# Side-chain replacements in a minibinder for a TfoX C-terminal domain-containing protein

The target was a TfoX C-terminal domain-containing protein from Elstera cyanobacteriorum.

Target sequence: MDDLAQALNLGPRTAARLREVGIETFDQLAEVGAVDAWHRLRFRFGPAVTRTALYALAGALGGYPWQHLPDALKADLDAVAQKGRDAS

Starting binder sequence: MSREERREQLEFFRRIPEERIARDKARLRELERLIESGVATPSILREAKILRARIRMNEWFAERLEARLRAQ

Predicted starting complex, target first:
Amino acid sequence: MDDLAQALNLGPRTAARLREVGIETFDQLAEVGAVDAWHRLRFRFGPAVTRTALYALAGALGGYPWQHLPDALKADLDAVAQKGRDAS
Amino acid sequence: MSREERREQLEFFRRIPEERIARDKARLRELERLIESGVATPSILREAKILRARIRMNEWFAERLEARLRAQ
């Protein structure tokens, strides 16, 4: 049973991509965190991995449909993700 | 939307992660008691891990919303 593919906001395609970057279970996703998981996906798969994927990961961990995240939280996620890229 | 309306929206939305944290912690305490008593099925262990992750994420959400309210 692929628990990532059955997680909120995540489907079989996203689960398969997460597996390719070493994240096979929801527990592993929670340990890595949404921003770091998104960076792994972005590094591996390029611009096809959009900011919507970041919100989907954070929502999955928090228990929210990504569409329900308020704009303020999306902006905070974006800021953390941008800092990670700039710190490289 | 006015500044006051935006502040009210932030205050309203801040309560959602806080209420979810409270609910998830209560459920986690129940599961932890079962685990300590030796009733640690795979389903119970998995739910506990999911709740811990959800609590951590919602604590981050709540802190970010609190910081924005302080900046208002």

All structures and outcomes reflect a computed view of the interface, not a laboratory measurement.

## I16L, R56I and R64Y

In the prediction, I16L, R56I and R64Y seemed to hurt binding greatly relative to the starting design, the initial reference. Binder Ile16 had rested on target Tyr64 and binder Arg64 on target Asp76, while binder Arg56 had grazed target Ala30. The variant could not be placed reliably, leaving the cause unresolved.

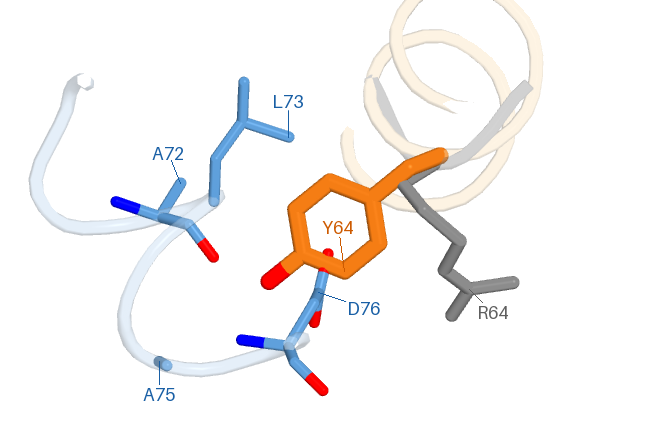
R64Y, overlaid on the earlier pose, with the old side chain gray, the new one orange, and target Ala72, Leu73, Ala75 and Asp76 blue. Here and below, any dashes link polar atoms that lie close in one sampled model; the text goes by what most predictions agree on, which may be fewer bonds.

## R20Y and W60G

The predicted effect of R20Y and W60G on affinity was strongly detrimental. Binder Arg20 had hydrogen-bonded to the backbone of target Gly63, and binder Trp60 had covered target Asp76 and Leu77. No dependable pose remained. Glycine removes that packing surface and can destabilize a helix, although its effect was not isolated.

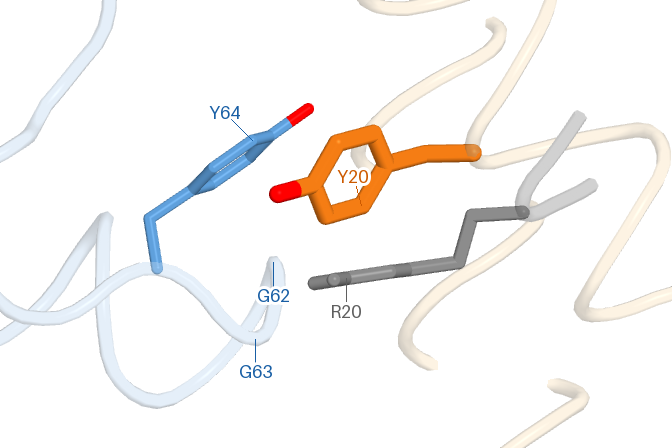
R20Y beside target Gly62, Gly63 and Tyr64.

## I50D and R68Y

The binder bearing I50D and R68Y was predicted to engage the target far less tightly than the reference. Binder Ile50 had packed against target Phe26, and binder Arg68 had formed a salt bridge with target Asp76. Putting a carboxylate on a hydrophobic patch, removing the charge pair, or both may explain why no clear binding mode emerged.

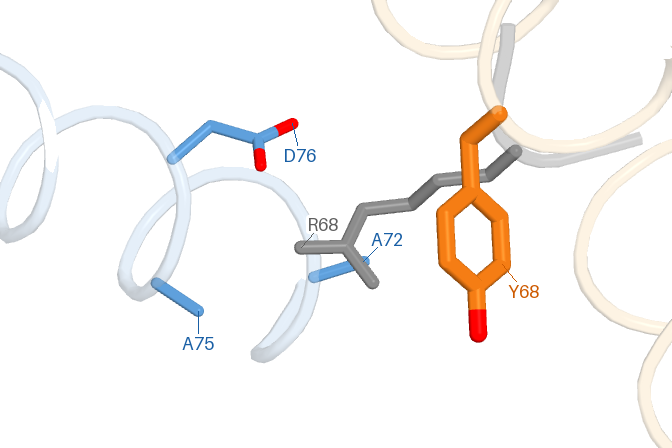
R68Y, overlaid on the earlier pose, near target Ala72, Ala75 and Asp76.

## A53I

With A53I, binding was expected to be poorer. Binder Ala53, on the second helix, had lain just within reach of target Phe26, Ala30 and Leu61. The variant's placement was uncertain, suggesting too little room there for a branched side chain.

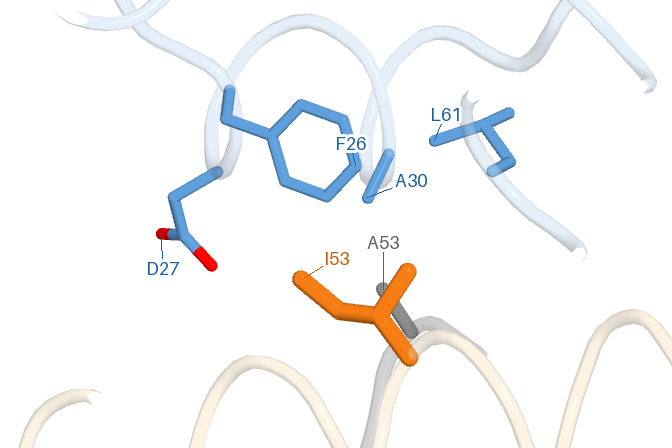
A53I among target Phe26, Asp27, Ala30 and Leu61.

## I16W, N58M and R68Y

I16W, N58M and R68Y gave a much worse predicted binder. Binder Asn58 had hydrogen-bonded to target Tyr64 and the Gly62 backbone, a role methionine cannot fill. The other replacements added bulk beside target Tyr64 and removed the charge facing target Asp76. Without a reliable pose, their contributions remained unclear.

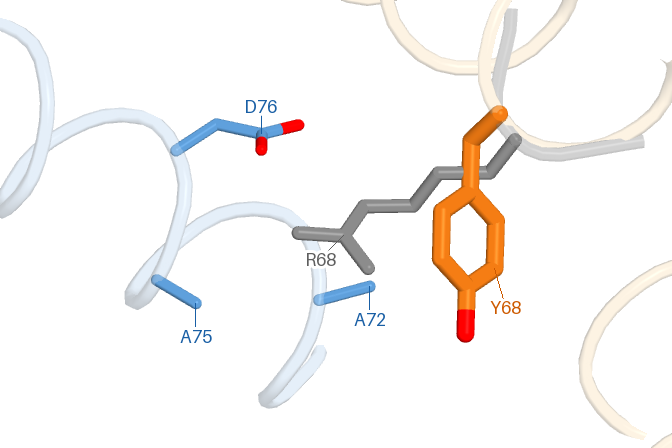
R68Y superimposed on the earlier pose, with target Ala72, Ala75 and Asp76.

## M57I

M57I was evaluated alone, and the result was a far tighter predicted binder than the reference. Binder Met57 had contacted target Ala58, Leu61 and Gly62, and isoleucine kept the first two. Elsewhere, binder Phe13 gained target Tyr64 and Leu73, while binder Phe61 lost target Ala58. The shorter, less flexible side chain may have let the helices seat better. This variant became the reference.

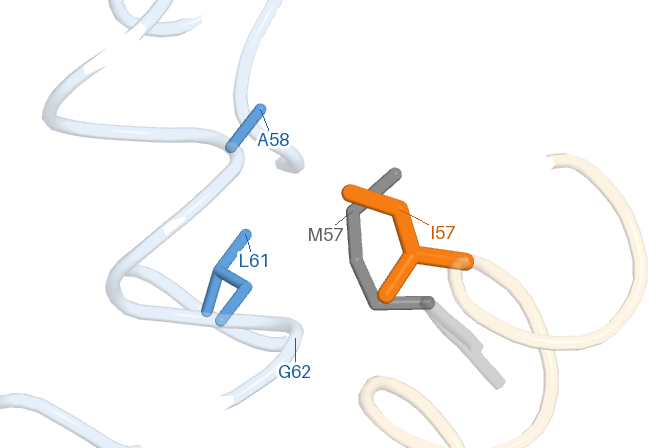
M57I against target Ala58, Leu61 and Gly62.

## P17L, R20M and K49R

P17L, R20M and K49R seemed to help predicted binding and were carried forward. On the binder's first helix, Leu17 packed against target Tyr64, which proline had only brushed. Binder Met20 gave up arginine's backbone hydrogen bonds but lay across target Gly63 and Tyr64, while binder Ile16 lost contact. Binder Arg49 kept the salt bridge to target Asp27 but not to Glu31. Better nonpolar coverage of the target tyrosine plausibly contributed.

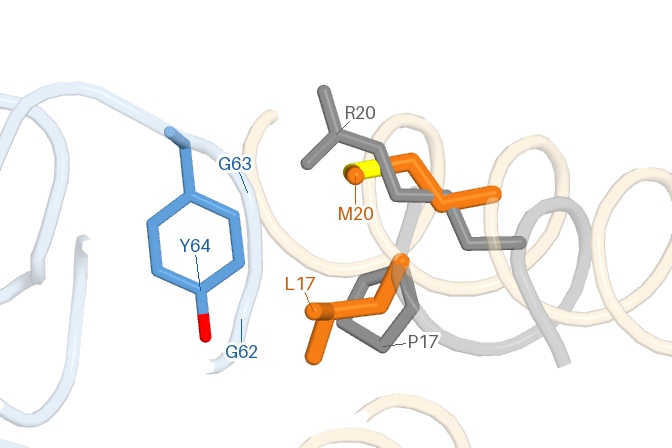
R20M and P17L around target Gly62, Gly63 and Tyr64.

## R54E and F61Y

Essentially no effect on affinity was expected from R54E and F61Y, and neither was kept. The pose, however, was different. Binder position 54 moved from target Leu61 and Gly62 to Val80, and position 61 moved from target Tyr64, Leu69, Leu73 and Leu77 to Ala58 and Leu61. The tie therefore said little about tolerance in the original arrangement.

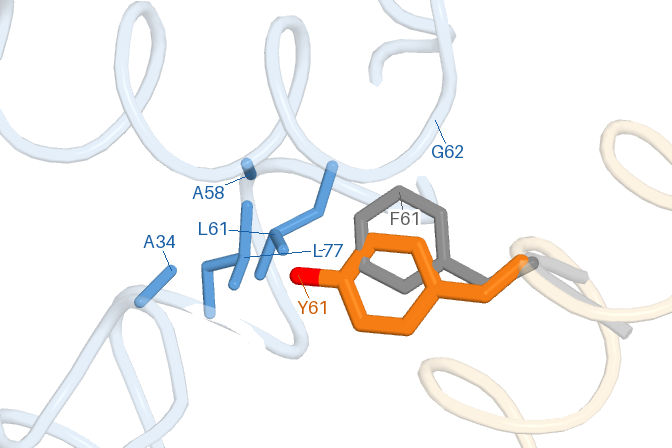
F61Y, with the old binder overlaid on the new pose, near target Ala58, Leu61, Gly62 and Leu77.

## N58W

The binder bearing N58W was modelled as engaging the target far less tightly than the reference. Binder Asn58 had fitted against target Gly62 and Tyr64, hydrogen-bonding to both, whereas tryptophan yielded no trustworthy pose. This single replacement suggested that the site needs a compact polar group.

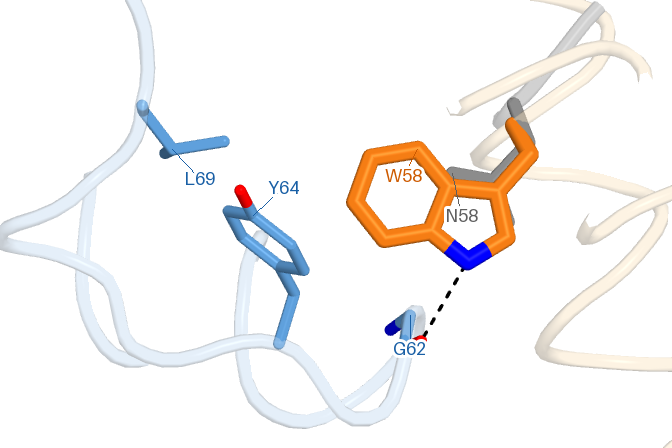
N58W beside target Gly62, Tyr64 and Leu69.

## F13L, F61M and L65M

With F13L, F61M and L65M, binding was expected to be much poorer. Binder Phe13 had spanned target Tyr64, His68, Leu69, Pro70 and Leu73, but leucine reached only Pro70. Binder Met61 lost target Leu77, although binder Met65 added target Pro70. Removing both aromatic rings probably left this hydrophobic surface underfilled.

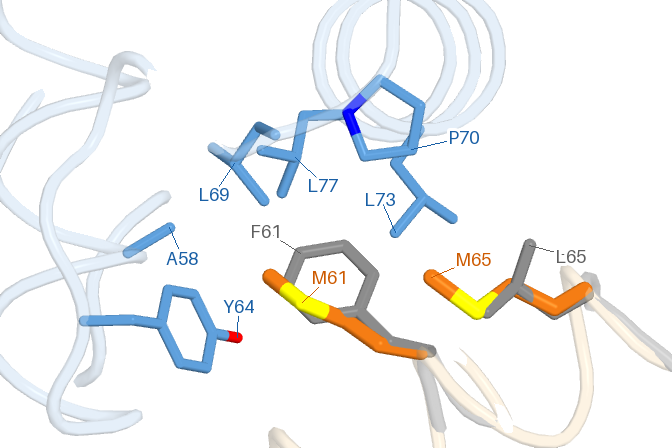
F61M and L65M facing target Tyr64, Leu69, Pro70, Leu73 and Leu77.

## Q9E and R68H

Q9E and R68H produced a better predicted binder, which became the reference. Binder Glu9 stayed against target Pro70. Binder His68 remained on target Ala72 and exchanged the salt bridge with target Asp76 for a hydrogen bond, while binder Phe61 regained target Ala58. These modest differences did not clearly explain the gain.

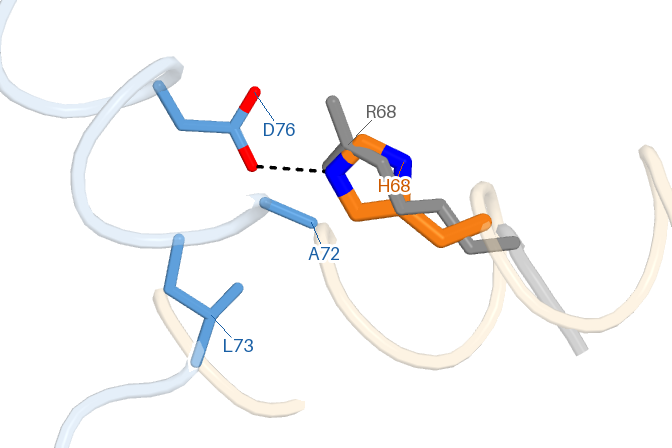
R68H near target Ala72, Leu73 and Asp76.

## L10F, P42E and R64A

When L10F, P42E and R64A were evaluated, predicted binding was about as tight as for the reference, which was retained. Binder Phe10 reached target Ala72 as well as Pro70, while binder Ala64 lost the salt bridge to target Asp76. Binder position 42 made no lasting contact either way. The effects may have cancelled or all been small.

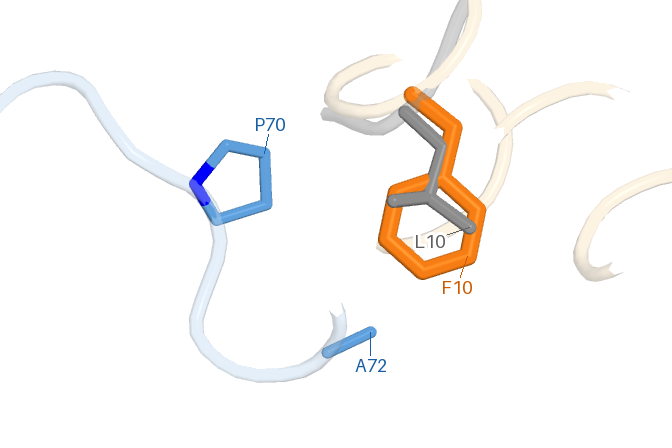
L10F against target Pro70 and Ala72.

## E9Q, R49Y and F61Y

E9Q, R49Y and F61Y seemed to hurt predicted binding severely. Binder Tyr49 lost the salt bridges that arginine made in this reference with target Asp27 and Glu31. Binder Tyr61 hydrogen-bonded to the backbone of target Ala58 but left target Leu69 and Leu77. A new hydrogen bond from binder Gln9 to the target Asp71 backbone apparently did not compensate.

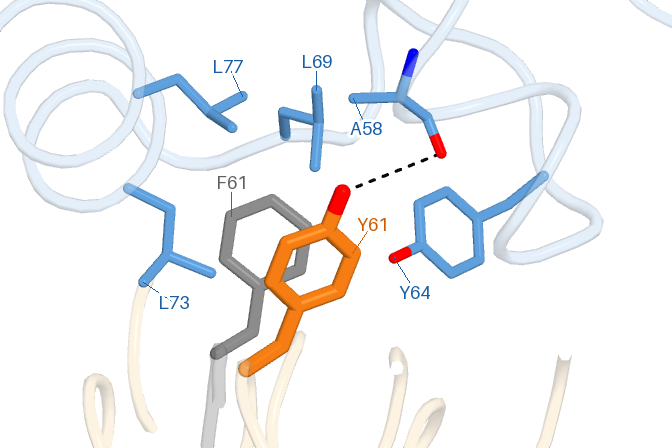
F61Y among target Ala58, Tyr64, Leu69, Leu73 and Leu77.

## A53G

No appreciable effect on affinity was expected from A53G, and the reference stood. Binder Ala53 had rested on target Ala30, which glycine scarcely reached, so the methyl group appeared dispensable.

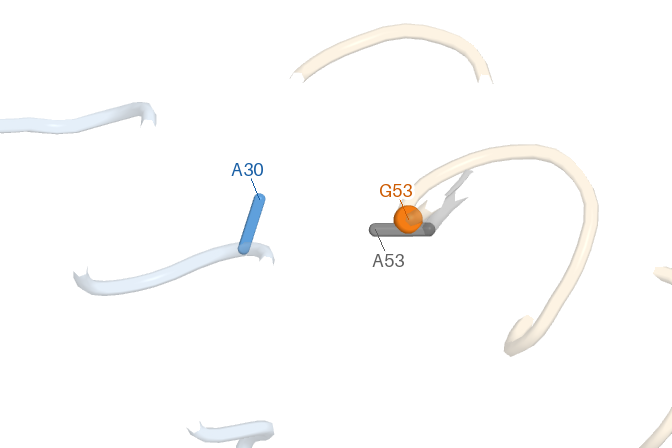
A53G opposite target Ala30.

## L10A and F61Y

The binder bearing L10A and F61Y was predicted to hold the target much less tightly than the reference. Binder Ala10 fell short of target Pro70. Binder Tyr61 again bonded to the target Ala58 backbone while losing target Leu69 and Leu77. Its hydroxyl may have displaced the ring, though the lost leucine could also have mattered.

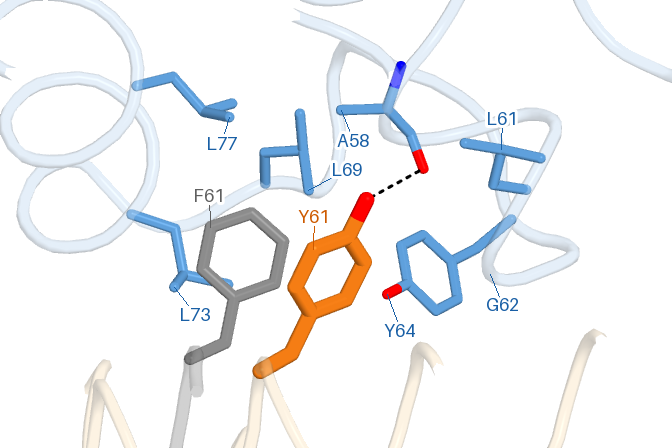
F61Y with target Ala58, Leu61, Tyr64, Leu69, Leu73 and Leu77.

## S2T, I16M, A53G and W60F

With S2T, I16M, A53G and W60F, binding was expected to be better, and all four were carried forward. Binder Met16 reached target Tyr64, which isoleucine no longer did. Binder Phe60 kept target Val80 but released Asp76 and Leu77. Binder Thr2 made no stable contact and A53G alone had been neutral, so positions 16 and 60 were the likelier contributors.

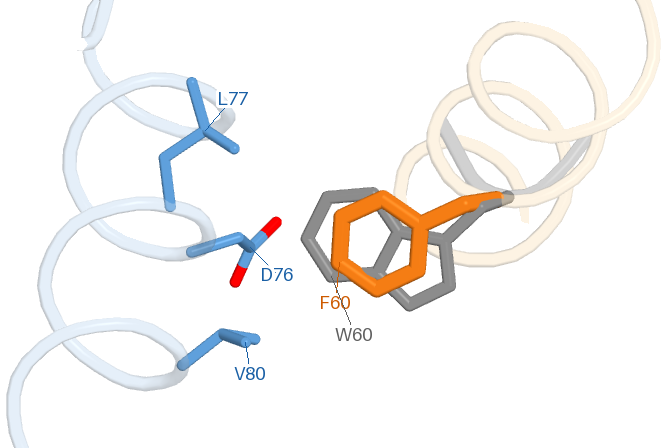
W60F beside target Asp76, Leu77 and Val80.

## F61Y, L65I and H68F

F61Y, L65I and H68F gave a far worse predicted binder. In a shifted pose, binder Tyr61 merely grazed target Leu77, although binder Ile65 still met target Leu73. Binder Phe68 lost histidine's contacts with target Ala72 and Asp76. Disrupted hydrophobic packing and the missing hydrogen bond may both have contributed.

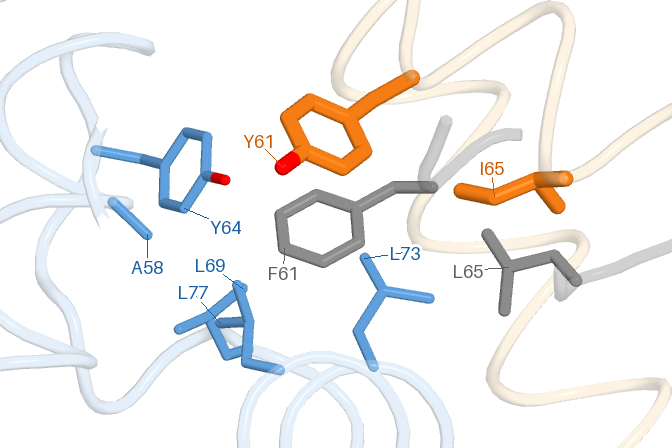
F61Y and L65I near target Ala58, Tyr64, Leu69, Leu73 and Leu77.

## Final design and target preferences

The best design carried S2T, Q9E, I16M, P17L, R20M, K49R, A53G, M57I, W60F and R68H. It was predicted to bind far better than the start, with a confidently modelled interface.

Final binder sequence: MTREERREELEFFRRMLEEMIARDKARLRELERLIESGVATPSILREARILRGRIRINEFFAERLEAHLRAQ

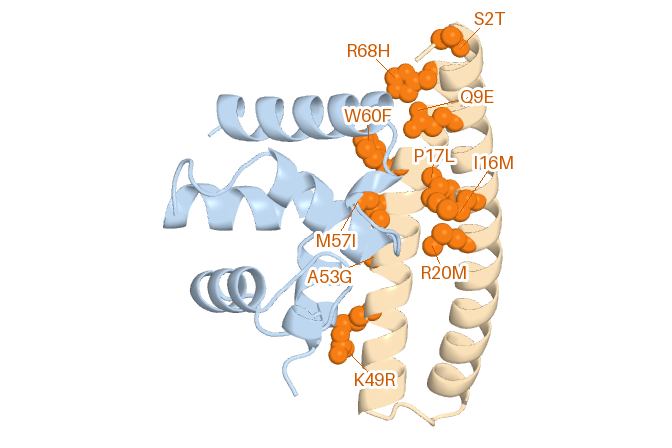
The final complex, with the target pale blue, the binder pale orange and side chains that differ from the start as orange spheres.

The predictions favored a hydrophobic center, with binder Phe13 and Phe61 covering target Tyr64, Leu69 and Leu73, and nonpolar side chains at binder positions 16, 17 and 20 around that tyrosine. Single replacements supported binder Ile57 over methionine against target Leu61, Asn58 for hydrogen bonding to target Gly62 and Tyr64, and a small residue at binder position 53. At the edges, grouped replacements pointed to a positive charge at binder position 49 for target Asp27 and Glu31, a hydrophobic residue at 50 for target Phe26, and a hydrogen-bond donor such as histidine at 68 for target Asp76.

The predictions disfavored bulk at binder positions 53 and 58. Less certainly, because they came with other replacements, they disfavored leucine at 13, aspartate at 50, glycine at 60, and tyrosine or phenylalanine at 68. Tyrosine at binder position 61 accompanied large predicted losses in all but one variant, which adopted a different pose.